Mutating a nanobody against a Sorangium cellulosum DUF4258 protein

The target was a DUF4258 domain-containing protein from Sorangium cellulosum.

Target sequence: MAAVLAEPLAPPAAKALILDTLANGEVTFSNHALDEMSKEDPDITEEEVFAVLRGGIVEPAEFRSGSWRYRVRAMGVYVVIAFRSEIRVKVVTAWRVRR

Starting nanobody, numbered sequentially along the chain: QVQLQESGGGLVAAGGSLRLSCAASGNTKDIKTMGWYRQAPGKERELVASIILFELANYADSVKGRFTISRDNAKNTVYLAMASLKPEDTAVYYCAAADRYIVGLGVNLDKRYKYWGQGTQVTVSS

The two are predicted to dock like this:
Amino acid sequence: MAAVLAEPLAPPAAKALILDTLANGEVTFSNHALDEMSKEDPDITEEEVFAVLRGGIVEPAEFRSGSWRYRVRAMGVYVVIAFRSEIRVKVVTAWRVRR
Amino acid sequence: QVQLQESGGGLVAAGGSLRLSCAASGNTKDIKTMGWYRQAPGKERELVASIILFELANYADSVKGRFTISRDNAKNTVYLAMASLKPEDTAVYYCAAADRYIVGLGVNLDKRYKYWGQGTQVTVSS
Repeated sequence: MAAVLAEPLAPPAAKALILDTLANGEVTFSNHALDEMSKEDPDITEEEVFAVLRGGIVEPAEFRSGSWRYRVRAMGVYVVIAFRSEIRVKVVTAWRVRR
Repeated sequence: QVQLQESGGGLVAAGGSLRLSCAASGNTKDIKTMGWYRQAPGKERELVASIILFELANYADSVKGRFTISRDNAKNTVYLAMASLKPEDTAVYYCAAADRYIVGLGVNLDKRYKYWGQGTQVTVSS
């Protein structure tokens, strides 16, 4: 496939692309994401982030800091990602929901 | 830097088994993905199996049910247990590692692996 990724993606399309990337692609974590994850109690692990991305609900895209961002939520955790290509996802930040 | 050393290759009769090992040494703390690729003469290198840090494994369709990848994090070693070997499994098998999560069988994902072993020959005779 040679199609250019046209953002923003609606939530169902973003979810499909996230799932494709988790099955057949590349995932990276920004230093900011790793730092924010380590500040949580308990820490949010990279494995937990994969679980949230796999099973979570994608919210409508928001444009922030020069790129489209997608919030995904599950299991009391929010994860924010950006697409780097049709096969690459970067985790931008993550946090636990406080109640 | 990371160094990878394969072992366990050799000559085996069809239907037989082999167990490949790949030991990682050096600065191994950031390795997120390890995998096995193979290349037969005149063919492109192809993924056989991969495993990420928390042990999610992926397999090429041609080896599913016959090959098992596993890792021993304490020894920084990944294994490929190969059973029910066929002549078409004959190839040089390469261990590869990356400092990022690389999942599945996508074309050109091999270019995202940063470290490669020298390879070990597996020959399956009829």

The structures and binding effects described here are plausible, but they were computed, not measured.

The first design combined R100L and Y101L in the nanobody's CDR3. Arg100 had formed a salt bridge with target Glu26 and rested against Thr28. Tyr101 had hydrogen-bonded backbone to backbone with target Val27, contacted Val27, Phe29, Glu46 and Phe50, and hydrogen-bonded to Glu46. The variant was predicted to fall far short of the reference, the best design so far, which here was the starting nanobody. It could not be placed reliably on the target. Leucine offers neither a charge nor a hydroxyl, so either mutation could have been responsible.

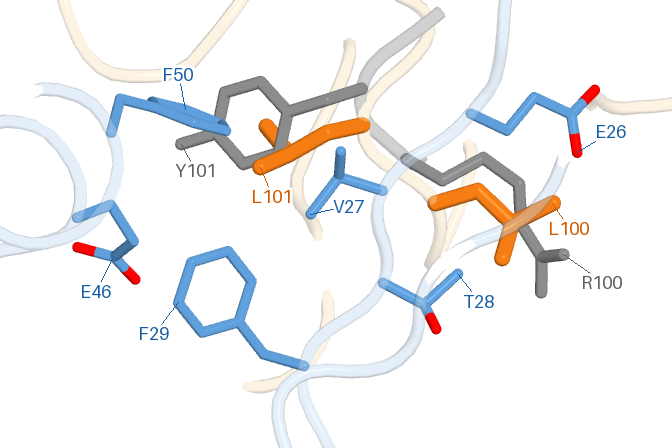
R100L and Y101L near target Glu26, Val27, Phe29, Glu46 and Phe50, with old side chains in gray, new ones in orange and target residues in blue. Throughout, dashed lines are the polar contacts of just the one model drawn; the description keeps to bonds found in a majority of the models.

Next came L105N, at a CDR3 residue with a backbone hydrogen bond to target Asn24. The model expected improved binding, and this design became the reference. Asn105 kept the same bond, so the contacts did not explain the gain, though a polar side chain may suit a position where leucine had nothing to pack against.

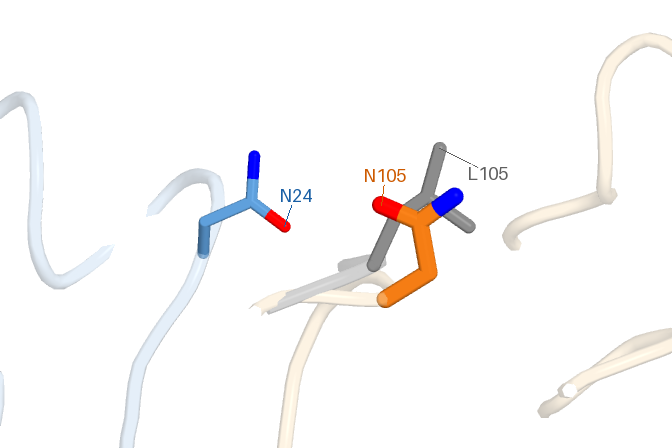
L105N beside target Asn24.

K32Y and F54V were then made together. Lys32 in CDR1 had formed a salt bridge with target Glu46, while Phe54 in CDR2 had lain against Glu47 and Phe50. The predicted verdict was much worse binding, and no dependable pose emerged. Losing the charge, the aromatic ring or both could have accounted for it.

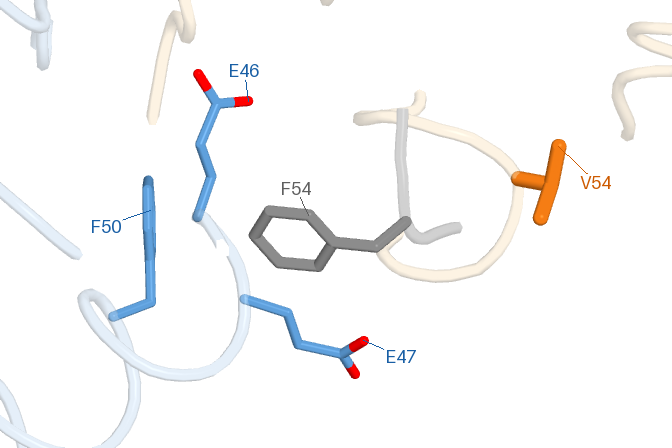
F54V laid onto the earlier design's pose, with target Glu46, Glu47 and Phe50.

Another design paired R100Y with V103S. Arg100 was the partner of target Glu26, and Val103 in CDR3 had contacted target Leu22 and Ala23 while its backbone bonded to that of Gly25. Set against the reference, this was modelled as a far weaker binder, with an uncertain placement. Serine may have been too small and polar for that hydrophobic patch, but its effect was not separated from the tyrosine's.

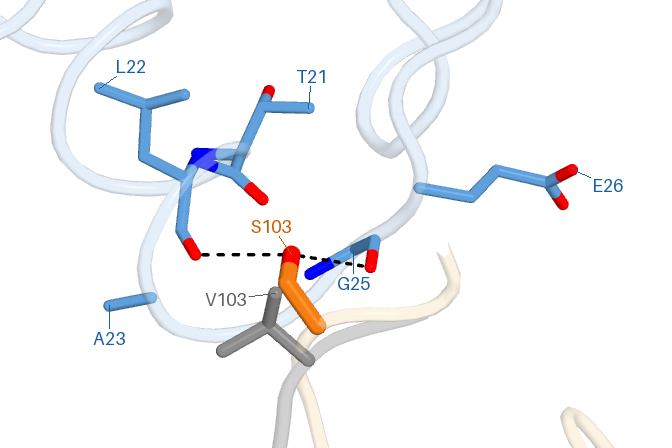
V103S near target Leu22, Ala23 and Gly25.

L53K and G104L changed two marginal contacts: Leu53 in CDR2 had only grazed target Glu46, and Gly104 in CDR3 had brushed Ala23 and Asn24. The pair was predicted to underperform the reference badly, and the model found no convincing complex. Such light contacts explained little, although replacing a glycine can restrict the shapes a loop adopts.

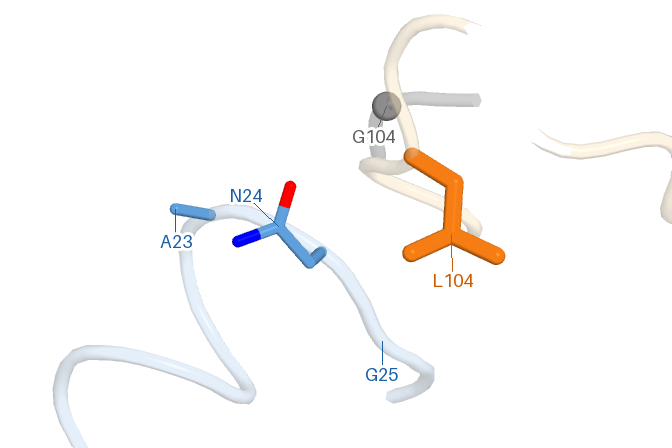
G104L near target Ala23, Asn24 and Gly25.

K32T, on its own, replaced the lysine that paired with target Glu46. Expected binding was greatly diminished, with no trustworthy pose. Threonine is short and neutral, so this single mutation suggested that the positive charge reaching Glu46 mattered.

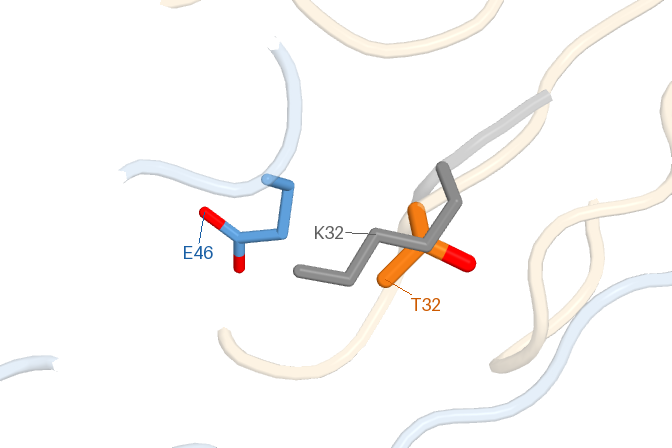
K32T beside target Glu46.

G106Y and L109I both fell in CDR3, where Gly106 had a backbone hydrogen bond to target Asn24 and Leu109 sat against Gly25. The computed verdict was far worse binding, and the nanobody's position was unresolved. Added bulk at 106 or beta-branching at 109 may have disturbed the loop.

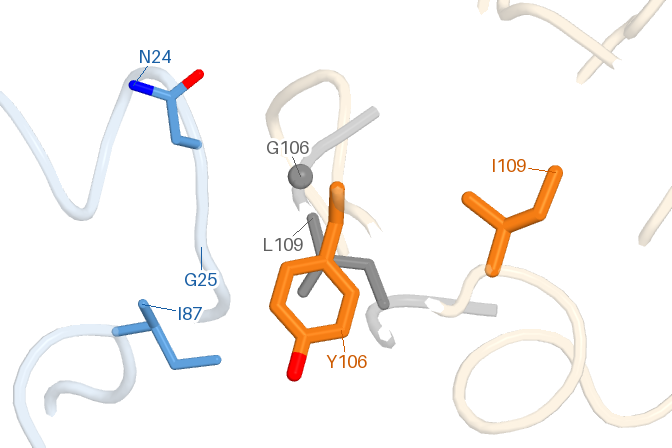
G106Y and L109I near target Asn24, Gly25 and Ile87.

V103A shortened the side chain that touched target Leu22 and Ala23. This variant was predicted to be a much weaker binder than the reference. Ala103 kept Ala23 and the backbone bond to Gly25 but no longer reached Leu22. Tyr101 also lost its packing against target Val27, and Asn105 and Gly106 lost their bonds to Asn24. Hydrophobic bulk at 103 probably helped seat the whole loop.

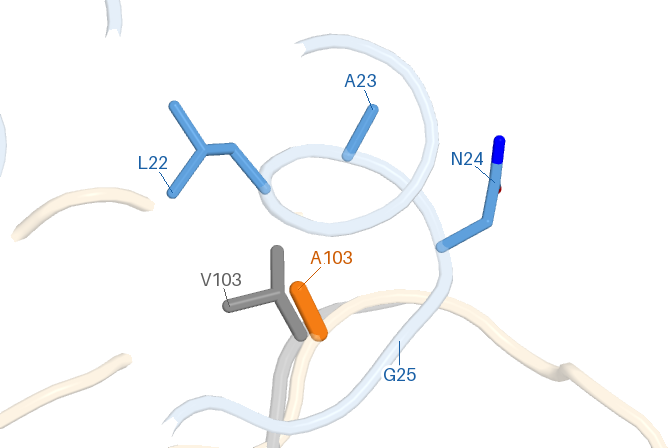
V103A near target Leu22, Ala23, Asn24 and Gly25.

I102V removed one carbon from a CDR3 residue that only skimmed target Gly25. It was predicted to perform far below the reference, and no reliable binding arrangement was found. The contacts did not account for so large an effect; isoleucine may have supported the loop's own shape.

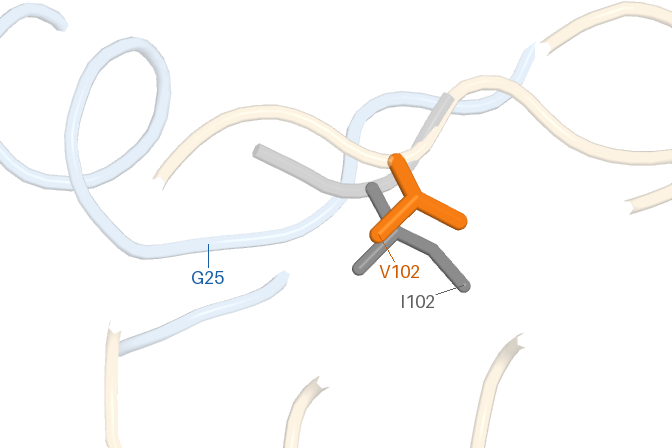
I102V beside target Gly25.

K32R and V103L followed, changing the lysine paired with target Glu46 and the valine against Leu22 and Ala23. The model expected stronger binding, and both mutations entered the reference. Arg32 preserved the salt bridge. Leu103 kept Leu22 and the Gly25 backbone bond, and traded Ala23 for target Phe50. Reaching that ring with a longer hydrophobic side chain was a plausible benefit, though neither mutation was tested alone.

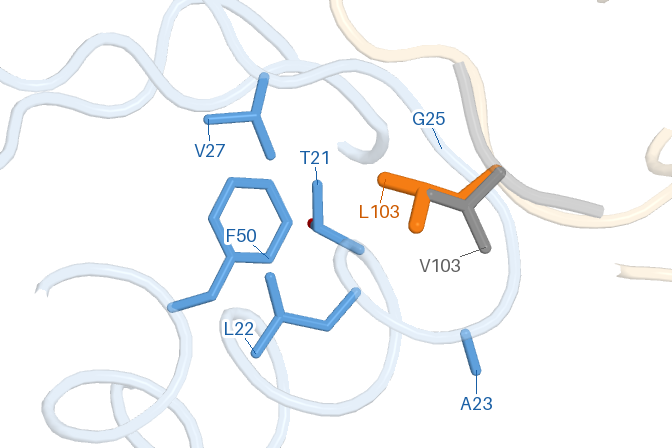
V103L near target Leu22, Ala23, Gly25 and Phe50.

The next design carried A57P and R100S. Ala57 in CDR2 had no persistent target contact, whereas Arg100 still engaged target Glu26 and Thr28. Predicted binding improved, making this the new reference. Pro57 also stayed off the target, while Ser100 touched Glu26 and hydrogen-bonded to it. The binder's Phe54 gained contact with target Glu46, its Glu55 formed a salt bridge with target Arg54, and its Arg112, already salt-bridged to Glu26, now packed against it too. Proline may have stiffened CDR2, or serine may have allowed a closer fit. Either way, a salt bridge from position 100 appeared dispensable.

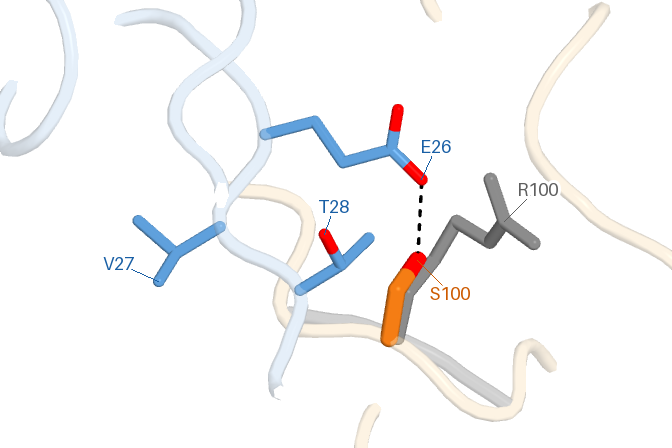
R100S near target Glu26, Val27 and Thr28.

L109E put a charge in place of the leucine resting on target Gly25. The variant was modelled as a weaker binder than the reference. Glu109 made no lasting contact, and the binder's Val107 instead met target Gly25 and Ile87. The bonds from Asn105 and Gly106 to Asn24 disappeared, as did Arg112's packing against Glu26. Glutamate probably favored solvent, letting the loop rearrange.

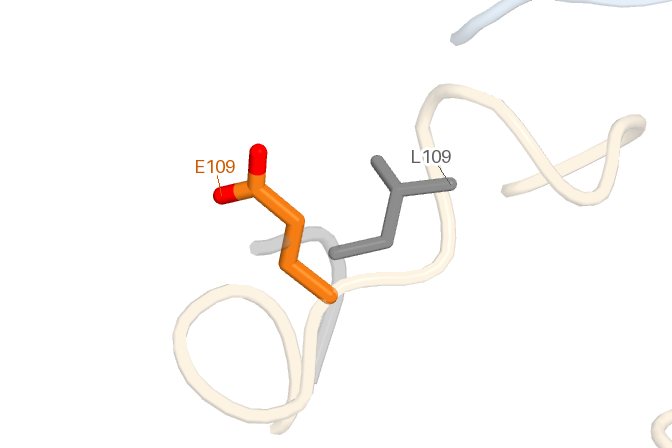
L109E with the old binder laid onto the new pose, and no target residue close enough to be drawn.

R32F and I102D replaced the arginine paired with target Glu46 and the isoleucine lightly touching Gly25 and Glu26. This design was predicted to trail the reference by a wide margin and had no credible pose. It removed the charge facing Glu46 and introduced an acid near Glu26, and either could have hurt.

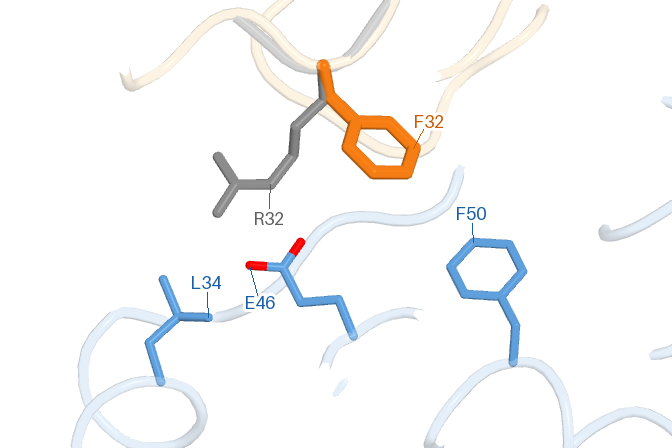
R32F laid onto the earlier design's pose, with target Leu34, Glu46 and Phe50.

F54D and G106R changed the ring lying against target Glu46, Glu47 and Phe50, and the glycine bonded to Asn24. Expected binding dropped sharply. Arg106 kept the backbone bond, added a further bond to Asn24, packed against Asn24 and Ile87, and formed a salt bridge with target Asp20, while Ser100 gained Thr28. However, Asp54 had no stable contact, Glu55 lost target Arg54, and Leu103 lost Phe50. An acid facing two glutamates was the likelier problem, though the pair left that unproven.

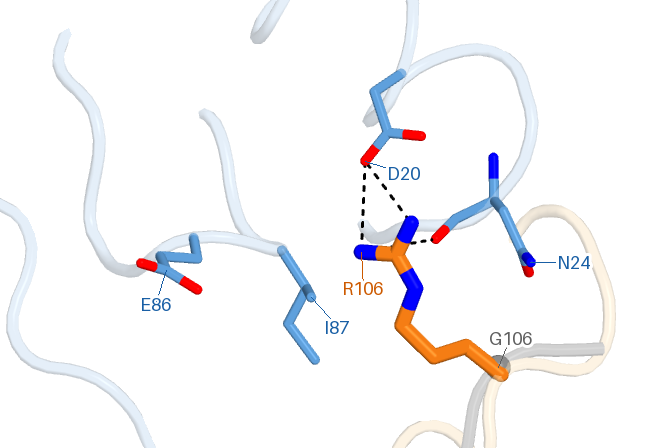
G106R near target Asp20, Asn24, Glu86 and Ile87.

F54H and E55D altered the same ring and the neighboring glutamate that paired with target Arg54. The computed verdict was much poorer binding. His54 retained only Glu47, and Asp55 made no consistent contact. Leu109 gained target Ile87, but Asn105 and Gly106 lost their bonds to Asn24. Histidine may have been too polar to cover Phe50, and aspartate too short to reach Arg54.

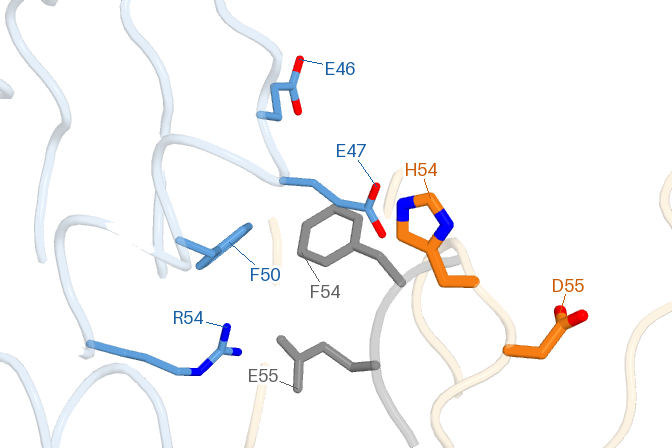
F54H and E55D near target Glu46, Glu47, Phe50 and Arg54.

F54Q and G104S replaced the phenylalanine against target Glu46, Glu47 and Phe50, and the glycine at the edge of Ala23 and Asn24. This variant was predicted to bind far more weakly than the reference. Ser104 touched Asn24 and hydrogen-bonded to its backbone, and Ser100 gained Thr28. Gln54 held no regular contact, however, while Glu55 lost target Arg54, Leu103 lost Phe50, and Asn105 lost its bond to Asn24. This again pointed to the phenylalanine, although position 54 was never mutated alone.

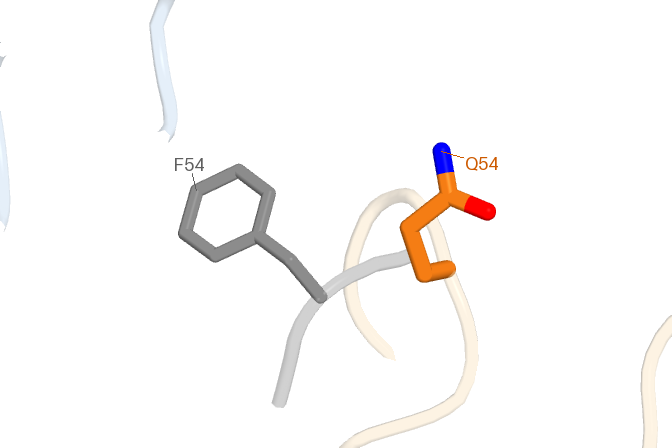
F54Q with the old binder laid onto the new pose, and no target residue close enough to be drawn.

The best design overall carried K32R, A57P, R100S, V103L and L105N. It had a confidently modelled interface and was predicted to bind far better than the starting nanobody.

Final sequence: QVQLQESGGGLVAAGGSLRLSCAASGNTKDIRTMGWYRQAPGKERELVASIILFELPNYADSVKGRFTISRDNAKNTVYLAMASLKPEDTAVYYCAAADSYILGNGVNLDKRYKYWGQGTQVTVSS

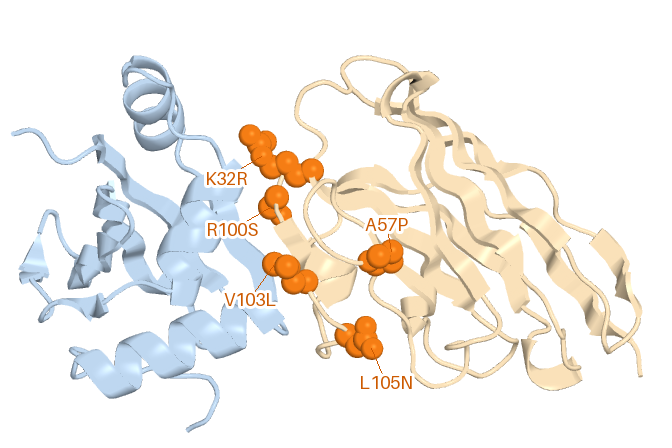
The final complex, with the target in pale blue, the binder in pale orange and side chains that differ from the start as orange spheres.

For this target, the predictions favored a CDR3 that paired with the edge of a strand, through backbone bonds from binder positions 101 and 103 to target Val27 and Gly25, and from 105 and 106 to the adjoining Asn24. Target Phe50 was best covered by the binder's Phe54, Tyr101 and Leu103, with Tyr101 also reaching Phe29 and Glu46. Around that core, the favored binder had a long positive side chain at 32 for target Glu46, glutamate at 55 for target Arg54, and Ser100 and Arg112 for target Glu26, along with asparagine at 105 and leucine at 109.

The predictions argued against removing the charge at 32, shrinking 103, trimming Ile102 or making 109 acidic. Designs that replaced Phe54, Tyr101, Gly104 or Gly106 also fared poorly, though always alongside another mutation. New contacts around target Asn24 did not rescue designs that lost the packing against Phe50.